The target is a bacterial aspartyl protease.

Target sequence: MDDVGLLRTTIEVQNWELRGPRRELREALVDTGSEYTWIPRRVLEELEIVAQRLQSFEVADGRHIERHIGYALIRVAGMEAPDLVVFAEPGDMTLLGAHSLEGLNLKLDPIRRELIPAGPVITASA

Starting nanobody, numbered sequentially along its chain: QVQLVESGGALVQPGGSLRLSCAASGFTYGSSVDRWYRQAPGKEREWVAGILSIGYGTKYEDSVKGRFTISRDDARNTVYLQMNSLKPEDTAVYYCAKVVFIPDEEVTEYWGQGTQVTVSS

Predicted starting complex, target first:
């Protein structure tokens, strides 16, 4: 392990189809080793986020588990983007994954233990 | 700045089909939520359909479900609304809207000028 500390951050989750409430989740684990963001199923259901399909995941002990996935707006550190979210069951962690960090243009600074901008964003001119 | 231009509106007979286009210029980064709205004379503007730029999530108003299809062509930076089995009740000005998510920028919703669809028996 080349990162020595865990980073937990506050994320906000919102339904992309409707302008509705945002749910704040404190203490989400920033986990660059996890591709996807995991949000408690109850939170996603309260936000009326649609479970679009069932997907298989391999956990550390080699077992395969199945969880639904859907799409949500994710807000972290003042950045907001839609992303794929996994419907986490009780006992799963709440994780901010690598795919969300890429979409938010954020990266983990392992020395400062903070999320920072990942670099310049390419924009088109009109 | 993102600019949106709708096209494809026309006069059509009931049961006919039209494809509306929403061409965007000035857009280059990030994800978006694209939506179609319509406004009939004397009525409030109503949401018709939406599409998410990732994963192709789509959603439709109940009255158009099964008849209308929203889609994207990323190469042309264009969103479409395929309208089949058109009814006189579908007569309206159709507007596209785009919410663009750019890091470090305030989330902004852009609107087109509208295109007229008339379904006349």
């Amino acid at each position: 392990m080349d990162d020595v500390g865990l980073l937990r951050t506050t994320i906000e989750v919102q339904n992309w189809e409707l302008r509705g409430p945002r749910r704040e989740l404190r203490e989400a684990l920033v986990d660059t080793g996890s591709e996807y963001t995991w949000i408690p199923r109850r939170v996603l259901e309260e936000l009326e986020i649609v479970a679009q399909r069932l997907q298989s995941f391999e956990v550390a002990d080699g077992r395969h588990i199945e969880r639904h996935i859907g799409y949500a707006l994710i807000r972290v550190a003042g950045m907001e983007a839609p992303d794929l979210v996994v419907f986490a069951e009780p006992g799963d962690m709440t994780l901010l994954g690598a795919h969300s960090l890429e979409g938010l243009n954020l990266k983990l600074d392992p020395i400062r233990r903070e999320l920072i901008p990942a670099g310049p964003v390419i924009t088109a001119s009109a | 700045q993102v600019q949106l231009v709708e096209s494809g509106g026309a006069l059509v007979q009931p049961g006919g089909s039209l494809r509306l286009s929403c061409a965007a210029s000035g857009f280059t980064y990030g994800s978006s939520v694209d939506r179609w709205y319509r406004q009939a004379p004397g009525k409030e503007r109503e949401w018709v359909a939406g599409i998410l730029s990732i994963g192709y999530g789509t959603k439709y108003e109940d009255s158009v479900k099964g008849r209308f299809t929203i889609s994207r062509d990323d190469a042309r930076n264009t969103v479409y609304l395929q309208m089949n089995s058109l009814k006189p009740e579908d007569t309206a000005v159709y507007y596209c809207a785009k919410v663009v998510f750019i890091p470090d920028e305030e989330v902004t919703e852009y609107w087109g000028q509208g295109t007229q669809v008339t379904v006349s028996s």

All structures here are computed, so every effect on binding is a prediction and not a measurement.

The first candidate carries V33Y, in the binder's CDR1, where valine rests against target W16. The V33Y variant is one to drop: it is predicted to bind far worse than the starting design, which remains the template for further swaps. The model cannot place it reliably, probably because tyrosine is too large for the space beside W16.

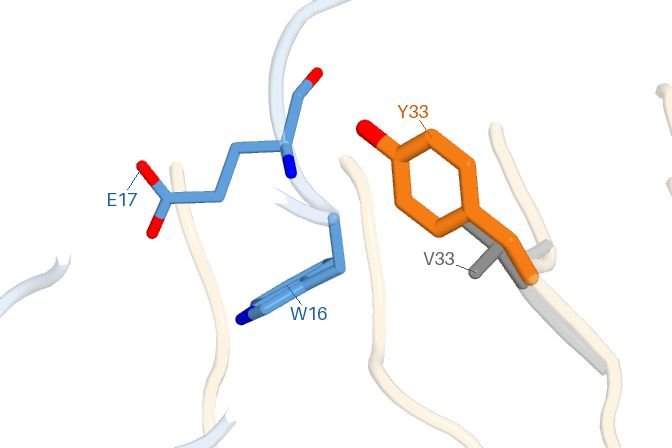
V33Y overlaid on the template's pose near target W16 and E17, with the old side chain gray, the new one orange and target residues blue. These views use one predicted model apiece and draw its polar contacts as dashes; the text counts only contacts that most of the models share.

The next candidate pairs Y29W in CDR1 with G50T in CDR2. Binder Y29 lies against target V121, while G50 just grazes target W16. With these swaps, the binder is predicted to underperform the template badly. No dependable pose emerges; either larger residue could crowd its surroundings.

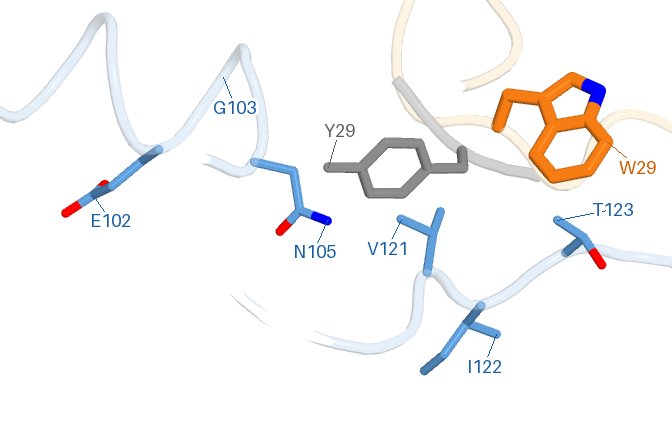
Y29W overlaid on the template's pose, near target N105, V121 and T123.

T28Y and F101Y come together. Binder T28, in CDR1, has no lasting contact, whereas F101, in CDR3, nestles among target L73, E80, A81 and P82. For this candidate, predicted association is disfavored relative to the template. Its placement is uncertain. Burying a hydroxyl in a largely nonpolar patch may be costly, though T28Y could also contribute.

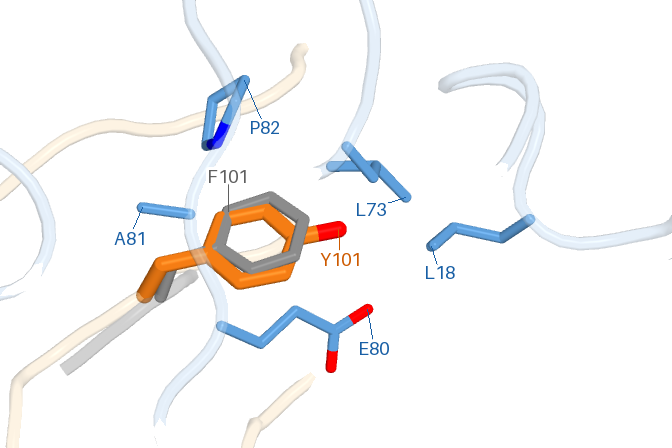
F101Y among target L18, L73, E80, A81 and P82.

G57P replaces a CDR2 glycine that only brushes target W16 and Q52. Think of it as a predicted upgrade to binding, and the candidate becomes the template. P57 packs against target W16, Q52 and Y71, and binder framework residue W47 gains contact with target R19. Proline likely supplies nonpolar surface for the aromatic rings while stiffening the loop.

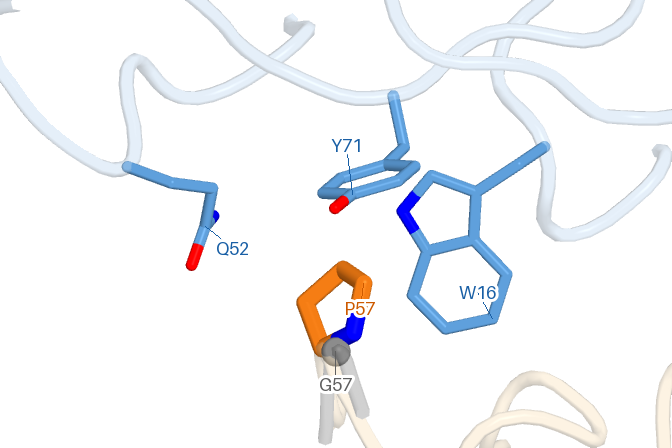
G57P beside target W16, Q52 and Y71.

R35L removes a CDR1 arginine that hydrogen-bonds to the backbone of target E17. In terms of predicted binding, it makes the candidate far inferior to the template. No convincing complex forms in the model. Leucine's side chain cannot make that bond, although losing arginine's reach or charge may matter as much.

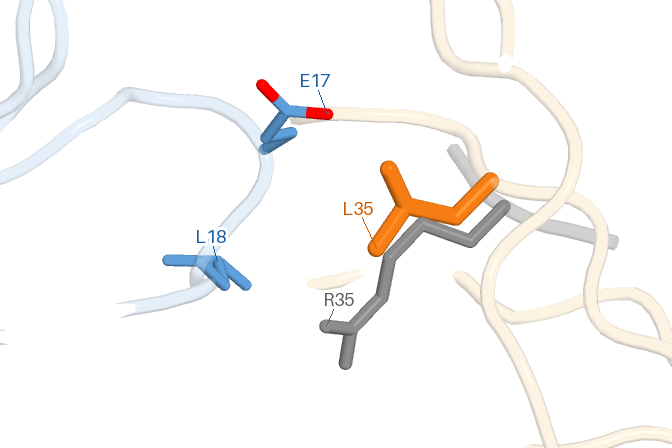
R35L beside target E17 and L18.

T28M and F101R change a binder threonine with no stable partner and the ring now surrounded by target L18, L73, E80, A81 and P82. This variant is a drop, with much weaker binding predicted. There is no trustworthy pose to inspect. A charge would plausibly suit that greasy patch poorly, but the swaps are not separated.

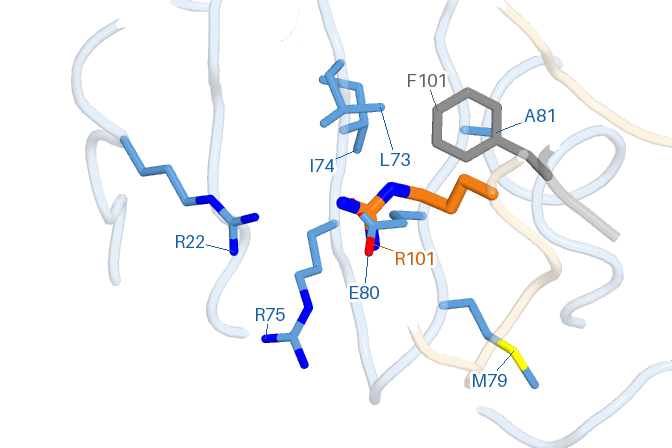
F101R overlaid on the template's pose, near target R22, L73, M79 and E80.

Another candidate combines F101W, at that same patch, with D104G, which removes a CDR3 side chain resting on target M79. When modelled, it falls far short of the template. It cannot be placed with confidence, and this pair alone cannot distinguish the effect of a bulkier ring from that of a looser loop.

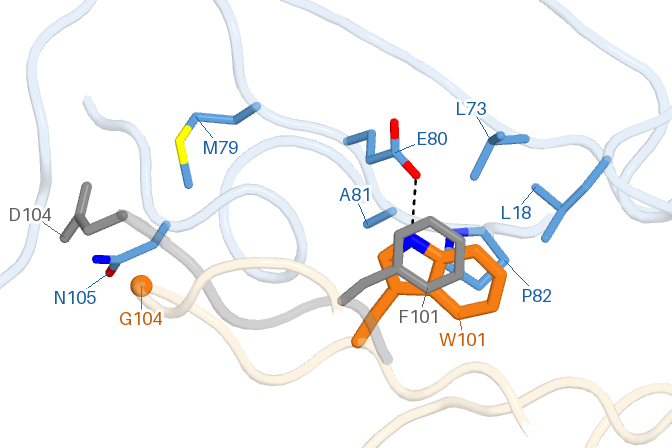
F101W and D104G with target L18, L73, M79, E80, P82 and N105.

F101W is then tried alone, again replacing the phenylalanine held by target L18, L73 and E80 through P82. Predicted association is strongly disfavored relative to the template. The pose is again unresolved, so tryptophan suffices to cause the loss. The site probably lacks room for its double ring.

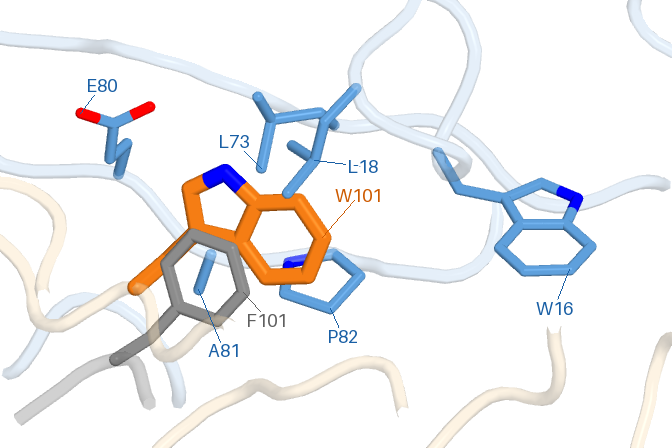
F101W overlaid on the template's pose, among target W16, L18, L73 and P82.

L52Y and D104I alter a CDR2 leucine touching target W16, Y71 and P82, and the aspartate next to target M79. The pair amounts to a large downgrade in predicted binding. The new contacts cannot be read reliably. Tyrosine may not fit between the target's rings, though D104I may share the blame.

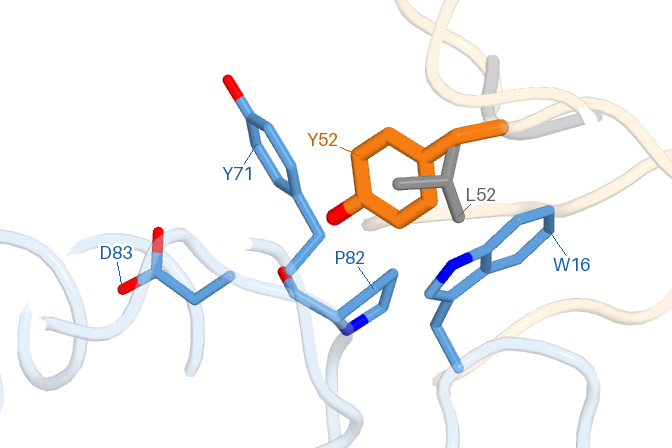
L52Y overlaid on the template's pose, near target W16, Y71, P82 and D83.

Y29F and V33I both fall in CDR1, where Y29 now touches target V121 and T123, and V33 touches target W16. Together they are expected to make the binder inferior to the template. F29 keeps only T123. I33 keeps W16 and reaches target L18, while binder F101 loses its hold on L18. Isoleucine may be competing with F101 for space, but the lost V121 contact is another possible cause.

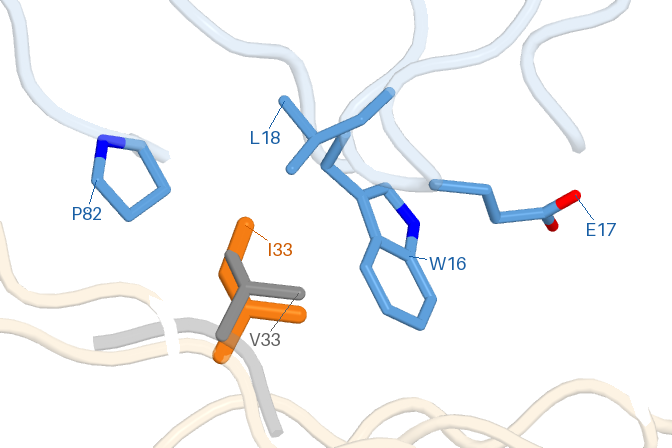
V33I among target W16, E17, L18 and P82.

D104G returns alongside V107R. In the template, these CDR3 residues lean on target M79 and E80, respectively. This variant is a keeper, predicted to bind far better, and it becomes the template. R107 forms a salt bridge with target E80, despite lying near the positive target R22. G104 skims target M79, L104 and N105, and binder P103 trades target V121 for G103. Charge pairing and a more pliable loop may both help. Binder R35 loses its backbone bond to target E17, so that bond appears dispensable here.

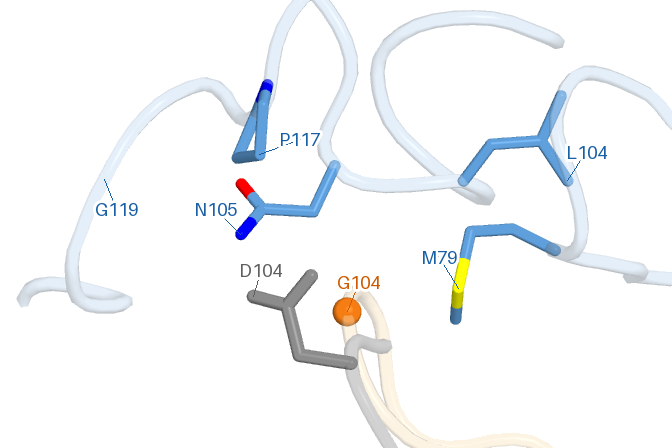
D104G near target M79, L104 and N105.

R107P replaces the arginine that now pairs with target E80. In the prediction, this binder underperforms the template. P107 still touches E80 but cannot form a salt bridge, and the binder's negative E106 now sits close to that same acid. This suggests the positive charge is useful, although proline may also reshape the loop.

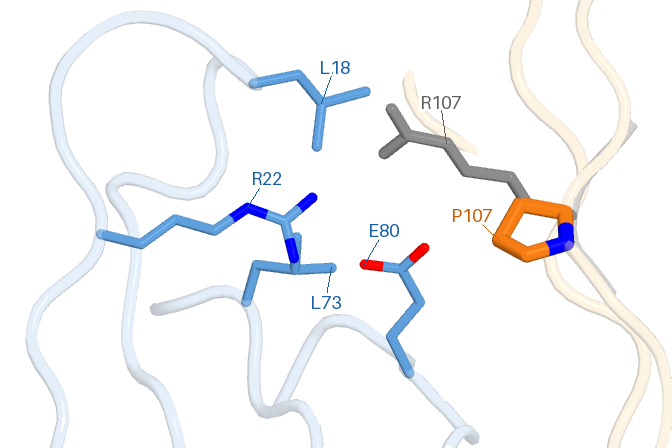
R107P near target L18, R22, L73 and E80.

L52F and F101I change the leucine against target W16, Y71 and P82, and the phenylalanine against target L18, L73 and E80 through P82. For this candidate, computed association is heavily disfavored relative to the template. The model finds no settled arrangement. Both positions stay hydrophobic, so shape probably matters at one or both.

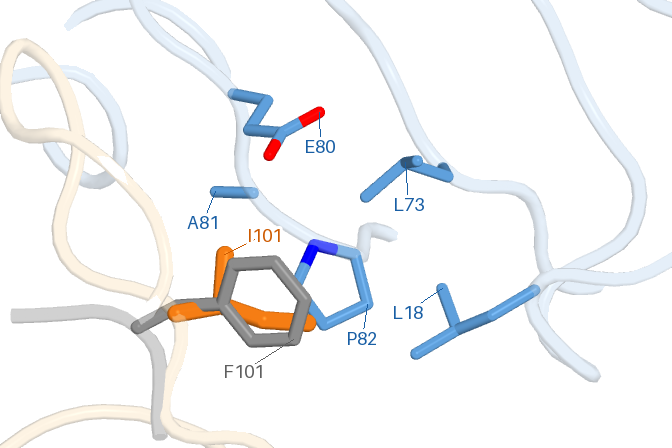
F101I overlaid on the template's pose, among target L18, L73, E80, A81 and P82.

S31I and Y56D replace a CDR1 serine touching target P82 and a CDR2 tyrosine that both packs against and hydrogen-bonds to target Y71. Count the pair as a predicted upgrade to binding; both swaps enter the template. I31 stays on P82, while D56 has no persistent contact. Binder F27 and I54 pick up target A124 and D83, respectively, as binder P57 loses target Q52 and F101 loses target A81. Isoleucine may suit the nonpolar P82 better than serine does, but the contacts do not clearly explain the gain, and neither swap is tested alone.

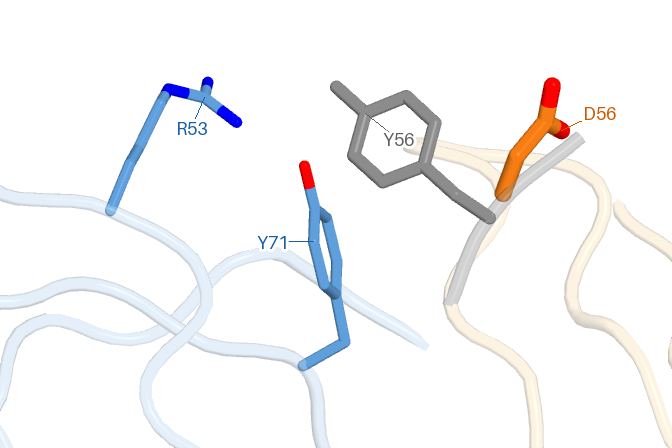
Y56D near target R53 and Y71.

Y29F is paired with V99I. Binder Y29 now rests on target T123, and V99, in CDR3, on target L18. In terms of predicted binding, these swaps leave the candidate about level with the template, which is retained. Both new residues keep those partners. Target E17 exchanges a salt bridge with binder K59 for one with R35 and gains a hydrogen bond from binder W47. Meanwhile, binder V33 loses target L18 and P103 loses target N105. The gains and losses may roughly cancel.

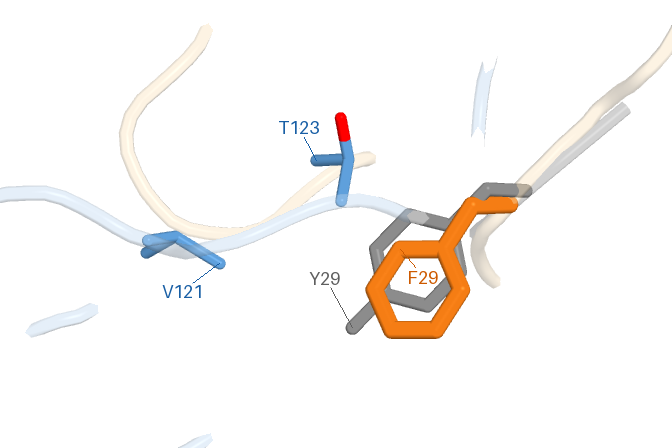
Y29F beside target V121 and T123.

The best design overall carries S31I, Y56D, G57P, D104G and V107R. It has a confidently modelled interface and is predicted to bind far better than the start.

Final sequence: QVQLVESGGALVQPGGSLRLSCAASGFTYGISVDRWYRQAPGKEREWVAGILSIGDPTKYEDSVKGRFTISRDDARNTVYLQMNSLKPEDTAVYYCAKVVFIPGEERTEYWGQGTQVTVSS

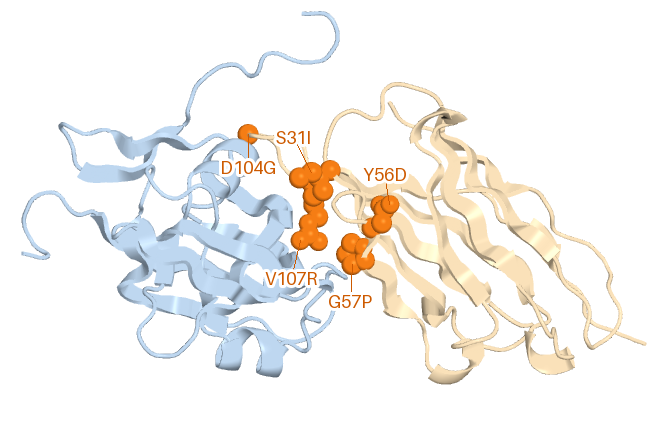
The whole final complex, with the target pale blue, the binder pale orange and the side chains that differ from the start as orange spheres.

For this target, the predictions favor a closely fitted nonpolar core. Binder F101 fills the patch formed by target L18, L73, E80 and P82, while binder V33, L52, I54 and P57 cover the area around target W16 and Y71. Phenylalanine is preferred at 101, compact aliphatic residues at 33 and 52, and proline at 57. Isoleucine at 31, aspartate at 56 and glycine at 104 are favored too, though each is supported only as part of a pair.

Around that core, the predictions favor positive side chains facing the target's acids: binder R107 toward target E80, and binder K59 toward target E17 and E48, with binder R35 also retained. They argue against tyrosine at 33, leucine at 35, tryptophan at 101 and proline at 107, each of which lowers predicted binding on its own. Every candidate that alters L52 or F101 also fares worse, so both are best kept at their present size and shape.